# Mutational analysis of a minibinder against LolD

The target was the lipoprotein-releasing system ATP-binding protein LolD.

Target sequence: MASPTTAAKTQPDAPAAPPAPILETRKLVKRYPNGDVLAVDNVSLSIEPGEYVSIMGPSGSGKSTLMNLLGGLDTPTSGEVLFQGKPYGAFGSLDALRAKHLGYVFQSFHLLPTLTALENVQVPMFESSRTAPERQAAAVELLKLVHMEHRAGHSPLRLSVGERQRVAIARSLANNPEVLLADEPTGNLDSKNGAEVLDLFDKIHREHGVTLVVITHGGEVAERAERLLTYRDGRVVADQRR

Starting binder sequence: MFPKETYLKFAEMFEGVAEELDKGNEEVAEEFAEEMAIINFSVRGVKTAEDYRALAKLFREKAEEAE

Folding the sequences together gives this model.
């Protein structure tokens, strides 16, 4: 039987400094103070620019905590997260890092219910240097990308769950992020809408070179990713490339 | 610039958070701040009720300019 490792061509001993990973963790720990739960237990990993990575594990494994740390939405108990070689702790404020470089898609869409779809897509653009016509034009193009231009004037209350997720994907791209982080992005969707969302991710990744990190318990997402990290009890227990 | 009504919608949200902070409901304000970060709405240094009221005032001023 051929060894799975025969497809691996990585040469770890190069003397010249390789380009920095786009995301990296070093001995990352997150402990919640009440209950001794170690949601992230000494995790060191690196993600290269342009990778499509799936992080798969059961509910309660800590994978959403890991994603929030990678996304600068939470702070570690110890260890560090780095963006392009710079530790998150060395930034004066993570707001600018998140707004400029990172995009998010969550299972719960987090659309603002009093805003239209078009307004929701523009929310991340609020402090950008773009003029109001530029923001609106960019948001219209993003809604076209996700096939929601015909619902631009609708509030989330009038959108199906599949339509809400497509608007959330458009919003995640508002500032042309280098990294897109998705937490169970198809978890509230039927199989048809779920497949369509994954097709959008494939297109975005392929055509724009965005680094894509997807957290899931579902095998369909894992089959689309180039790299699968298996996460259990706060640890990465397997790291497989396709 | 957003339409006038959009700026007013944001101002009302910020005023609501300030009211909850005045009552001591810091958990509500923490949840709001987490939701804003999740959707990449960058508001620097906004942590106290006074900060949220100042931000709401700014947005109401922008709403008047948006006519």
């Amino acid at each position: 039987m051929a060894s799975p490792t025969t497809a691996a061509k990585t040469q770890p001993d190069a003397p010249a400094a390789p380009p920095a990973p786009i995301l990296e963790t070093r001995k990352l720990v997150k402990r919640y103070p009440n209950g001794d739960v170690l949601a992230v237990d000494n995790v060191s990993l690196s993600i290269e620019p342009g990778e499509y990575v799936s992080i798969m594990g059961p509910s309660g494994s800590g994978k959403s905590t890991l994603m929030n740390l990678l996304g600068g939405l939470d702070t570690p108990t110890s260890g560090e997260v780095l963006f392009q070689g710079k530790p998150y702790g060395a930034f004066g404020s993570l707001d600018a890092l998140r707004a400029k470089h990172l995009g998010y898609v969550f299972q719960s869409f987090h659309l603002l219910p009093t805003l239209t779809a078009l307004e929701n897509v523009q929310v991340p653009m609020f402090e950008s240097s773009r003029t109001a016509p530029e923001r609106q034009a960019a948001a219209v193009e993003l809604l076209k990308l996700v096939h929601m231009e015909h619902r631009a004037g609708h509030s989330p209350l009038r959108l199906s769950v599949g339509e809400r997720q497509r608007v959330a994907i458009a919003r995640s791209l508002a500032n042309n992020p280098e990294v897109l982080l998705a937490d169970e992005p198809t978890g509230n969707l039927d199989s048809k809408n779920g497949a369509e969302v994954l097709d959008l991710f494939d297109k975005i990744h392929r055509e724009h070179g965005v680094t894509l990190v997807v957290i899931t318990h579902g095998g369909e997402v894992a089959e689309r990713a180039e790299r699968l990290l298996t996460y259990r009890d706060g640890r990465v227990v397997a790291d497989q490339r396709r | 610039m957003f339409p006038k009504e959009t700026y007013l919608k944001f101002a009302e949200m910020f005023e609501g958070v300030a009211e909850e902070l005045d009552k001591g409901n810091e958990e509500v304000a923490e949840e709001f701040a987490e939701e804003m970060a999740i959707i990449n709405f960058s508001v620097r240094g906004v942590k106290t009720a006074e900060d949220y009221r100042a931000l709401a005032k700014l947005f109401r001023e922008k709403a008047e300019e948006a006519e």

All structures and changes in binding described here came from computation, and none was measured.

## 1. A37K/N40H

Judged against the starting design, A37K/N40H conferred improved predicted binding and became the current lead. In the binder's second helix, A37 had only grazed the target, whereas the longer lysine lay against target R98. In the following loop, H40 kept the asparagine's hydrogen bond to the backbone of target L102 and its contacts with R98, Y104 and P124. It lost a hydrogen bond to the R98 backbone but reached A99. Fuller packing may explain the gain, although neither mutation was tested alone.

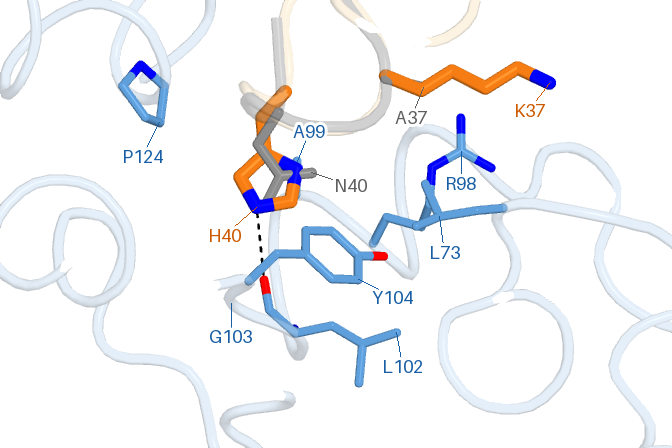
N40H and A37K near target R98, A99, L102, Y104 and P124, with old side chains in gray, new ones in orange and target residues in blue. Only one of the repeated predictions is pictured each time, with dashes for its possible hydrogen bonds; the text follows the consensus of the predictions, so the two can differ.

## 2. K37A/H40G/T48S

The modelled interface of K37A/H40G/T48S was worse than that of the current lead. Alanine only brushed target L73 and R98, while glycine retained little of the histidine's interactions beyond a faint touch on target P124. Binder position 48 made no stable contact as either residue, so the removal of the two larger side chains was the likelier cause.

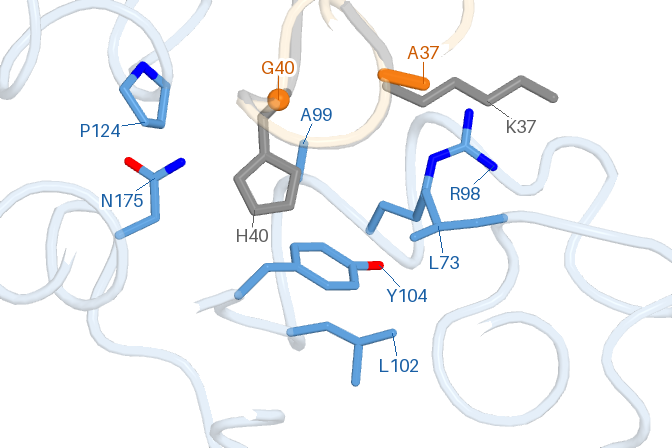
H40G and K37A beside target L73, R98, L102, Y104 and P124.

## 3. F59D

Carrying F59D, the design was predicted to be a weaker binder than the current lead. F59, in the third helix, had rested against target F126, and aspartate made no lasting contact in its place. Binder Y7 also lost target F126, and binder F10 lost target V123. This suggested that F59 supported a cluster of aromatic side chains that a small, charged residue could not hold in position.

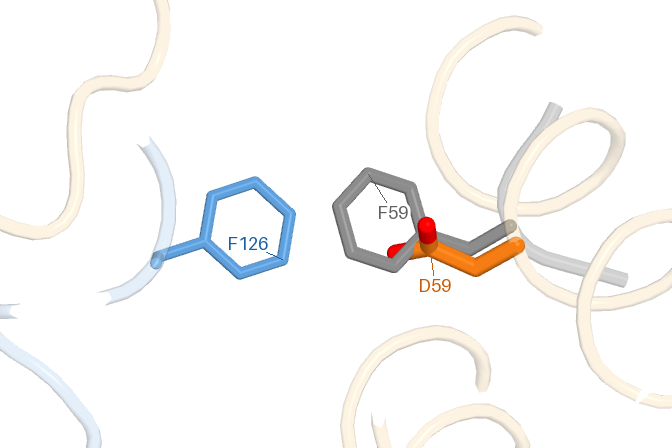
F59D opposite target F126.

## 4. H40E

H40E rendered predicted binding far weaker than that of the current lead. The mutant could not be placed reliably on the target, so its contacts were unknown. Glutamate normally cannot donate a side-chain hydrogen bond to a backbone carbonyl such as that of target L102, and its charge may have been costly to bury beside target Y104 and P124, even with R98 nearby.

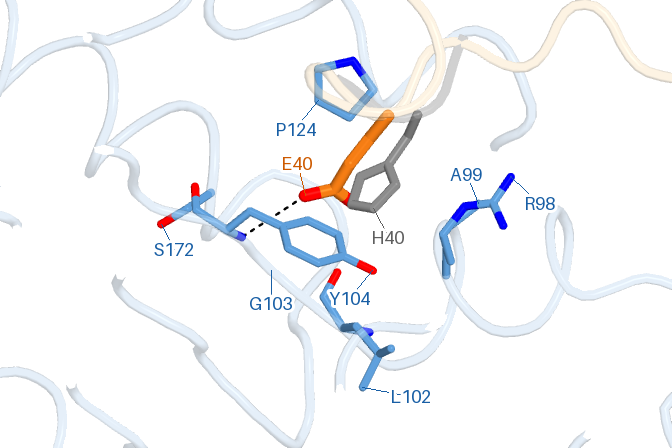
H40E among target R98, A99, L102, Y104 and P124.

## 5. M13V

The M13V mutant was predicted to bind less strongly than the current lead. From the first helix, M13 had reached the hydrophobic side chain of target L112, whereas valine merely skimmed target T114. The shorter, branched residue probably could not span the gap, and it is also less suited to a helix.

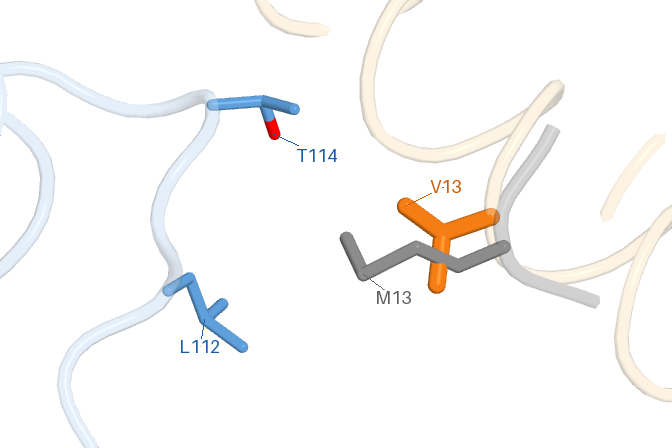
M13V near target L112 and T114.

## 6. H40M

Compared with the current lead, H40M conferred diminished binding in the model. Methionine still met target R98, Y104 and P124, but lost A99 and the hydrogen bond to the L102 backbone. Nearby, binder I39 gained target H110 and binder I38 lost target L73. Bulk alone therefore seemed insufficient at position 40, where histidine supplied both packing and a polar interaction.

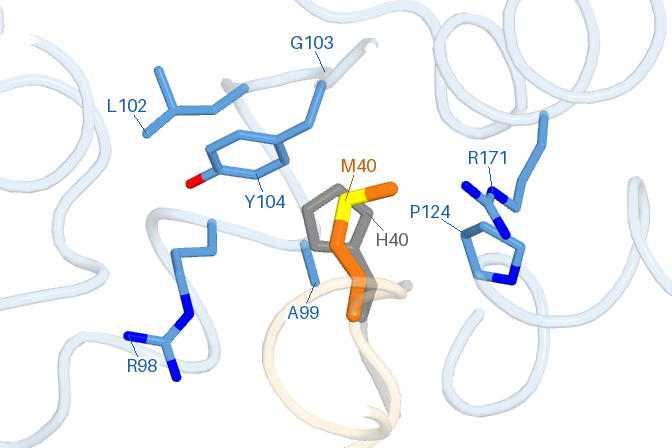
H40M surrounded by target R98, A99, L102, Y104 and P124.

## 7. M13Q

The computed interface of M13Q was far worse than that of the current lead. No dependable binding arrangement emerged to show what replaced methionine's contact with target L112. Glutamine is similar in length but polar, so together with M13V this result implied that position 13 needed both reach and hydrophobicity.

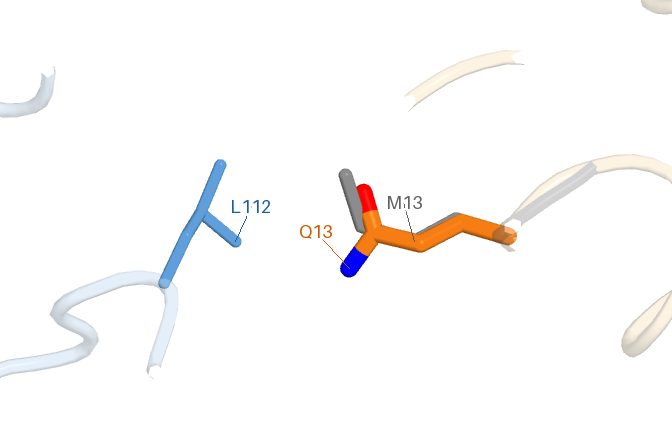
M13Q beside target L112, with the mutant laid onto the earlier design's pose.

## 8. F2W

With F2W, the design was expected to be a much stronger binder than the current lead, which it replaced. In the binder's N-terminal loop, phenylalanine had touched target Q122 and F126. Tryptophan kept both, extended to M125 and R135, and formed a hydrogen bond to the F126 backbone. Binder K37 also gained target L73. The indole ring probably suited this site because it offers a broader surface and an NH donor that phenylalanine lacks.

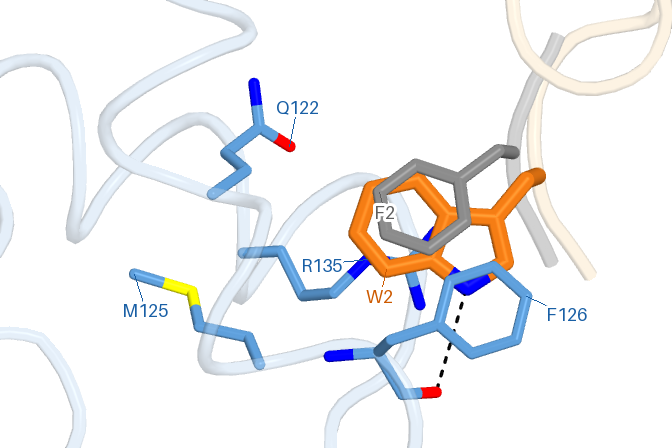
F2W against target Q122, M125, F126 and R135.

## 9. T6H/I39Q

T6H/I39Q left the binder far less potent than the current lead in predicted binding. The modelled complex was too uncertain for contacts to be assigned. Beforehand, T6 in the first helix had scarcely reached target E119, while I39 in the second had nestled against target L112, V123 and R171. A polar amide in that largely hydrophobic site was a plausible cause, but a contribution from the bulkier H6 could not be excluded.

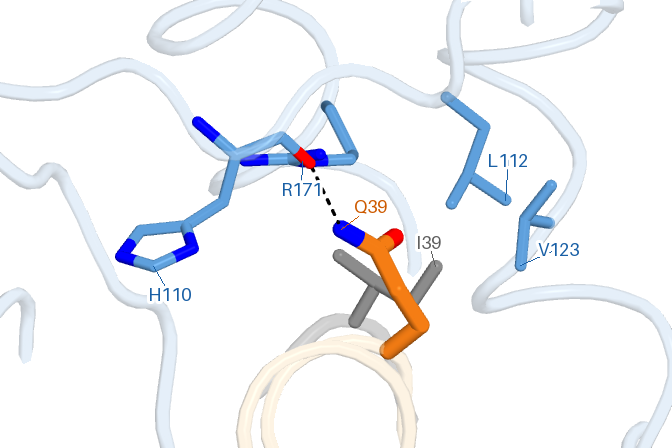
I39Q near target H110, L112, V123 and R171.

## 10. E35Q/I38V/R44D

The E35Q/I38V/R44D mutant was computed to bind more strongly than the current lead, and all three mutations were carried forward. In the second helix, Q35 maintained the contact with target H110 without a negative charge, and V38 kept target L73, F106 and H110 while releasing Y104. Binder M36 gained target L112.

In the adjoining loop, R44D exchanged a salt bridge with target D95 for a close pair of like charges, and binder S42 lost its packing against D95. These contacts did not readily explain the improvement, and the helix mutations may have outweighed a cost at position 44.

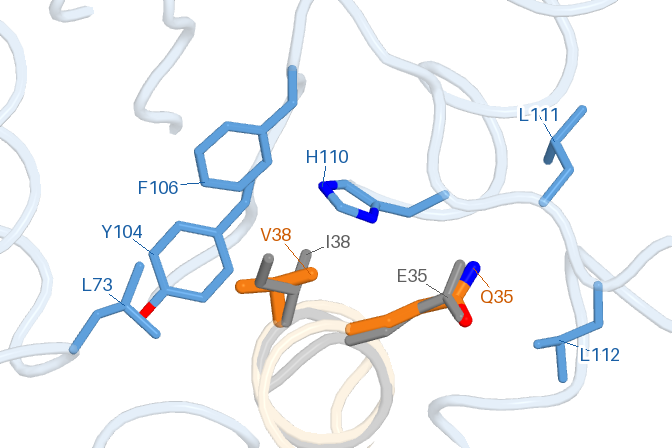
I38V and E35Q facing target L73, Y104, F106, H110 and L112.

## 11. Q35E/K37A

Judged against the current lead, Q35E/K37A conferred greatly diminished predicted binding. Both mutations restored starting residues in the second helix. E35 still lay against target H110, but A37 kept only glancing contact with target L73 and R98. Binder M36 lost target L112, while binder S42 regained its packing with target D95. The lost packing and the more negative charge may both have contributed, although their effects were not separated.

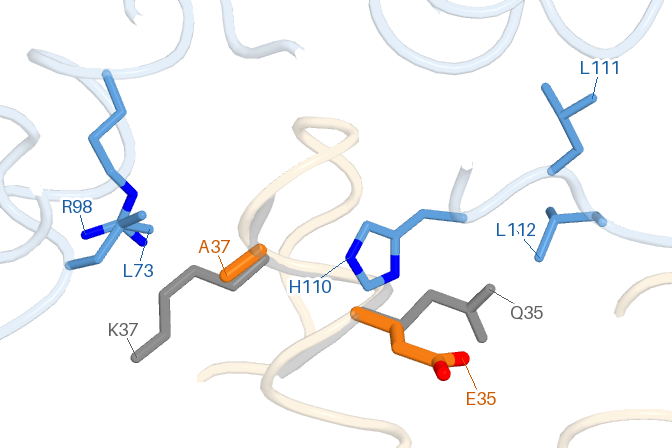
Q35E and K37A near target L73, R98, H110 and L112.

## 12. F10M/K37E/D44E

The predicted interface of F10M/K37E/D44E was poorer than that of the current lead. F10, in the first helix, had covered target L112, L115, V123 and F126, whereas methionine only grazed L115. Binder E37 preserved the contacts with target L73 and R98 and added a salt bridge to R98, but it sat close to the like-charged target D95, as did binder E44. Loss of the aromatic ring, charge repulsion or both may have outweighed the new salt bridge.

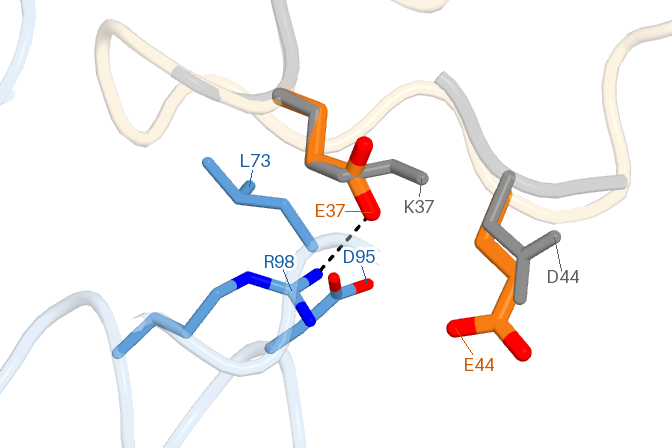
K37E and D44E alongside target L73, D95 and R98.

## 13. W2L/V38E/F41D

Carrying W2L/V38E/F41D, the design was predicted to be a far weaker binder than the current lead. Its position on the target could not be established. The mutations removed the tryptophan that had engaged target M125 and F126, and put acids where binder V38 had met target L73, F106 and H110 and where binder loop residue F41 had met target V123 and F126. Burying carboxylates against nonpolar surfaces is generally costly, but no single mutation could be assigned the blame.

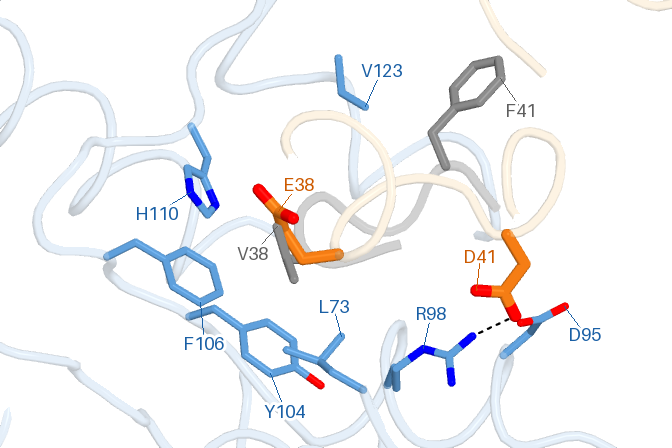
V38E and F41D with target L73, F106, H110 and V123.

## 14. M1V/Y7F/I39V

M1V/Y7F/I39V rendered modelled binding weaker than that of the current lead. Binder residue 1 kept its backbone hydrogen bond to target R135, and F7 met target F126 as the tyrosine had. V39 retained target V123 and R171 but no longer reached L112. That loss was the most evident explanation, though an unproven one, and new packing by binder Q35 and S42 against target L112 and D95, respectively, apparently did not compensate.

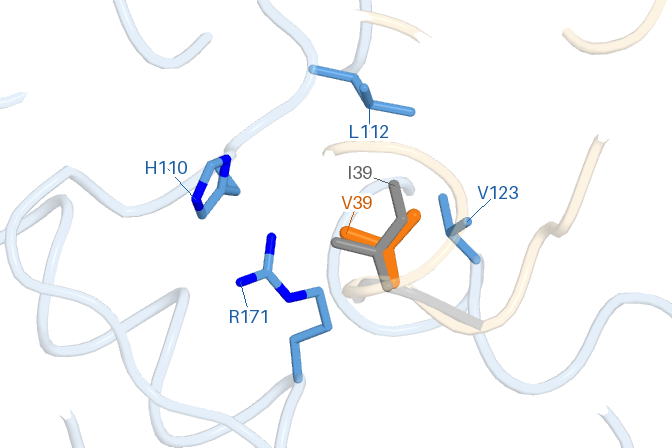
I39V beside target H110, L112, V123 and R171.

## 15. V38M

The V38M mutant was expected to bind less strongly than the current lead. Methionine touched the same target residues as valine: L73, F106 and H110. Elsewhere, binder K37 gained a hydrogen bond to the target L73 backbone and binder S42 settled against target D95, while binder F10 lost target F126. These mixed changes gave no clear explanation, although the longer side chain may have shifted how the binder sat.

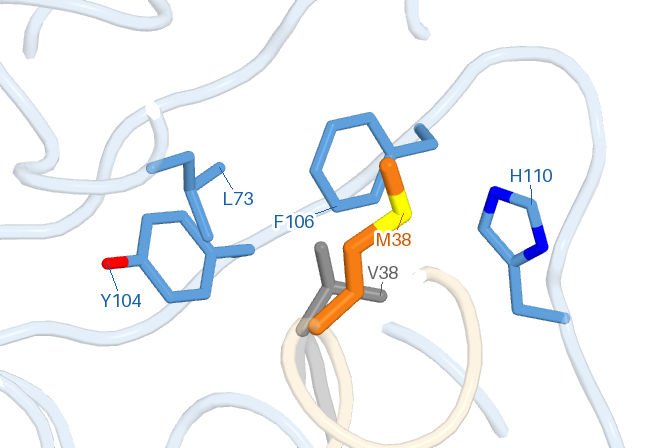
V38M facing target L73, Y104, F106 and H110.

## The resulting design and the preferences of LolD

The best design was mutant 10, which carried F2W/E35Q/A37K/I38V/N40H/R44D relative to the start. It was predicted to bind far better than the starting design, and its interface was modelled with confidence.

Final binder sequence: MWPKETYLKFAEMFEGVAEELDKGNEEVAEEFAEQMKVIHFSVDGVKTAEDYRALAKLFREKAEEAE

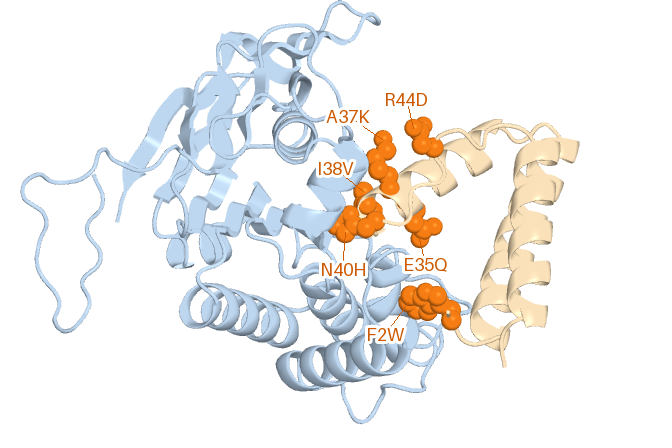
The whole final complex, with the target in pale blue, the binder in pale orange and side chains that differ from the start as orange spheres.

The predictions favored a binder that covered target L112, L115, V123 and F126 with large hydrophobic side chains. Tryptophan at binder position 2 gave the one gain traceable to a single mutation, and it joined the aromatic Y7, F10, F41 and F59 around target F126. Target L112 appeared best served by nonpolar residues with enough reach, namely methionine at binder position 13 and isoleucine at 39.

Around target R98 and L102, the predictions favored histidine at binder position 40, which combined packing with a hydrogen bond to the target backbone. Valine was preferred to methionine at binder position 38. Binder Q35, K37 and D44 were adopted only alongside other mutations, so their individual value remained uncertain, especially for D44 beside target D95.

The changes to avoid, by these predictions, were polar or charged residues at the hydrophobic contacts, most clearly at binder positions 13 and 59 and possibly at 38, 39 and 41, along with glutamate at 40 and shorter side chains that no longer reached target L112.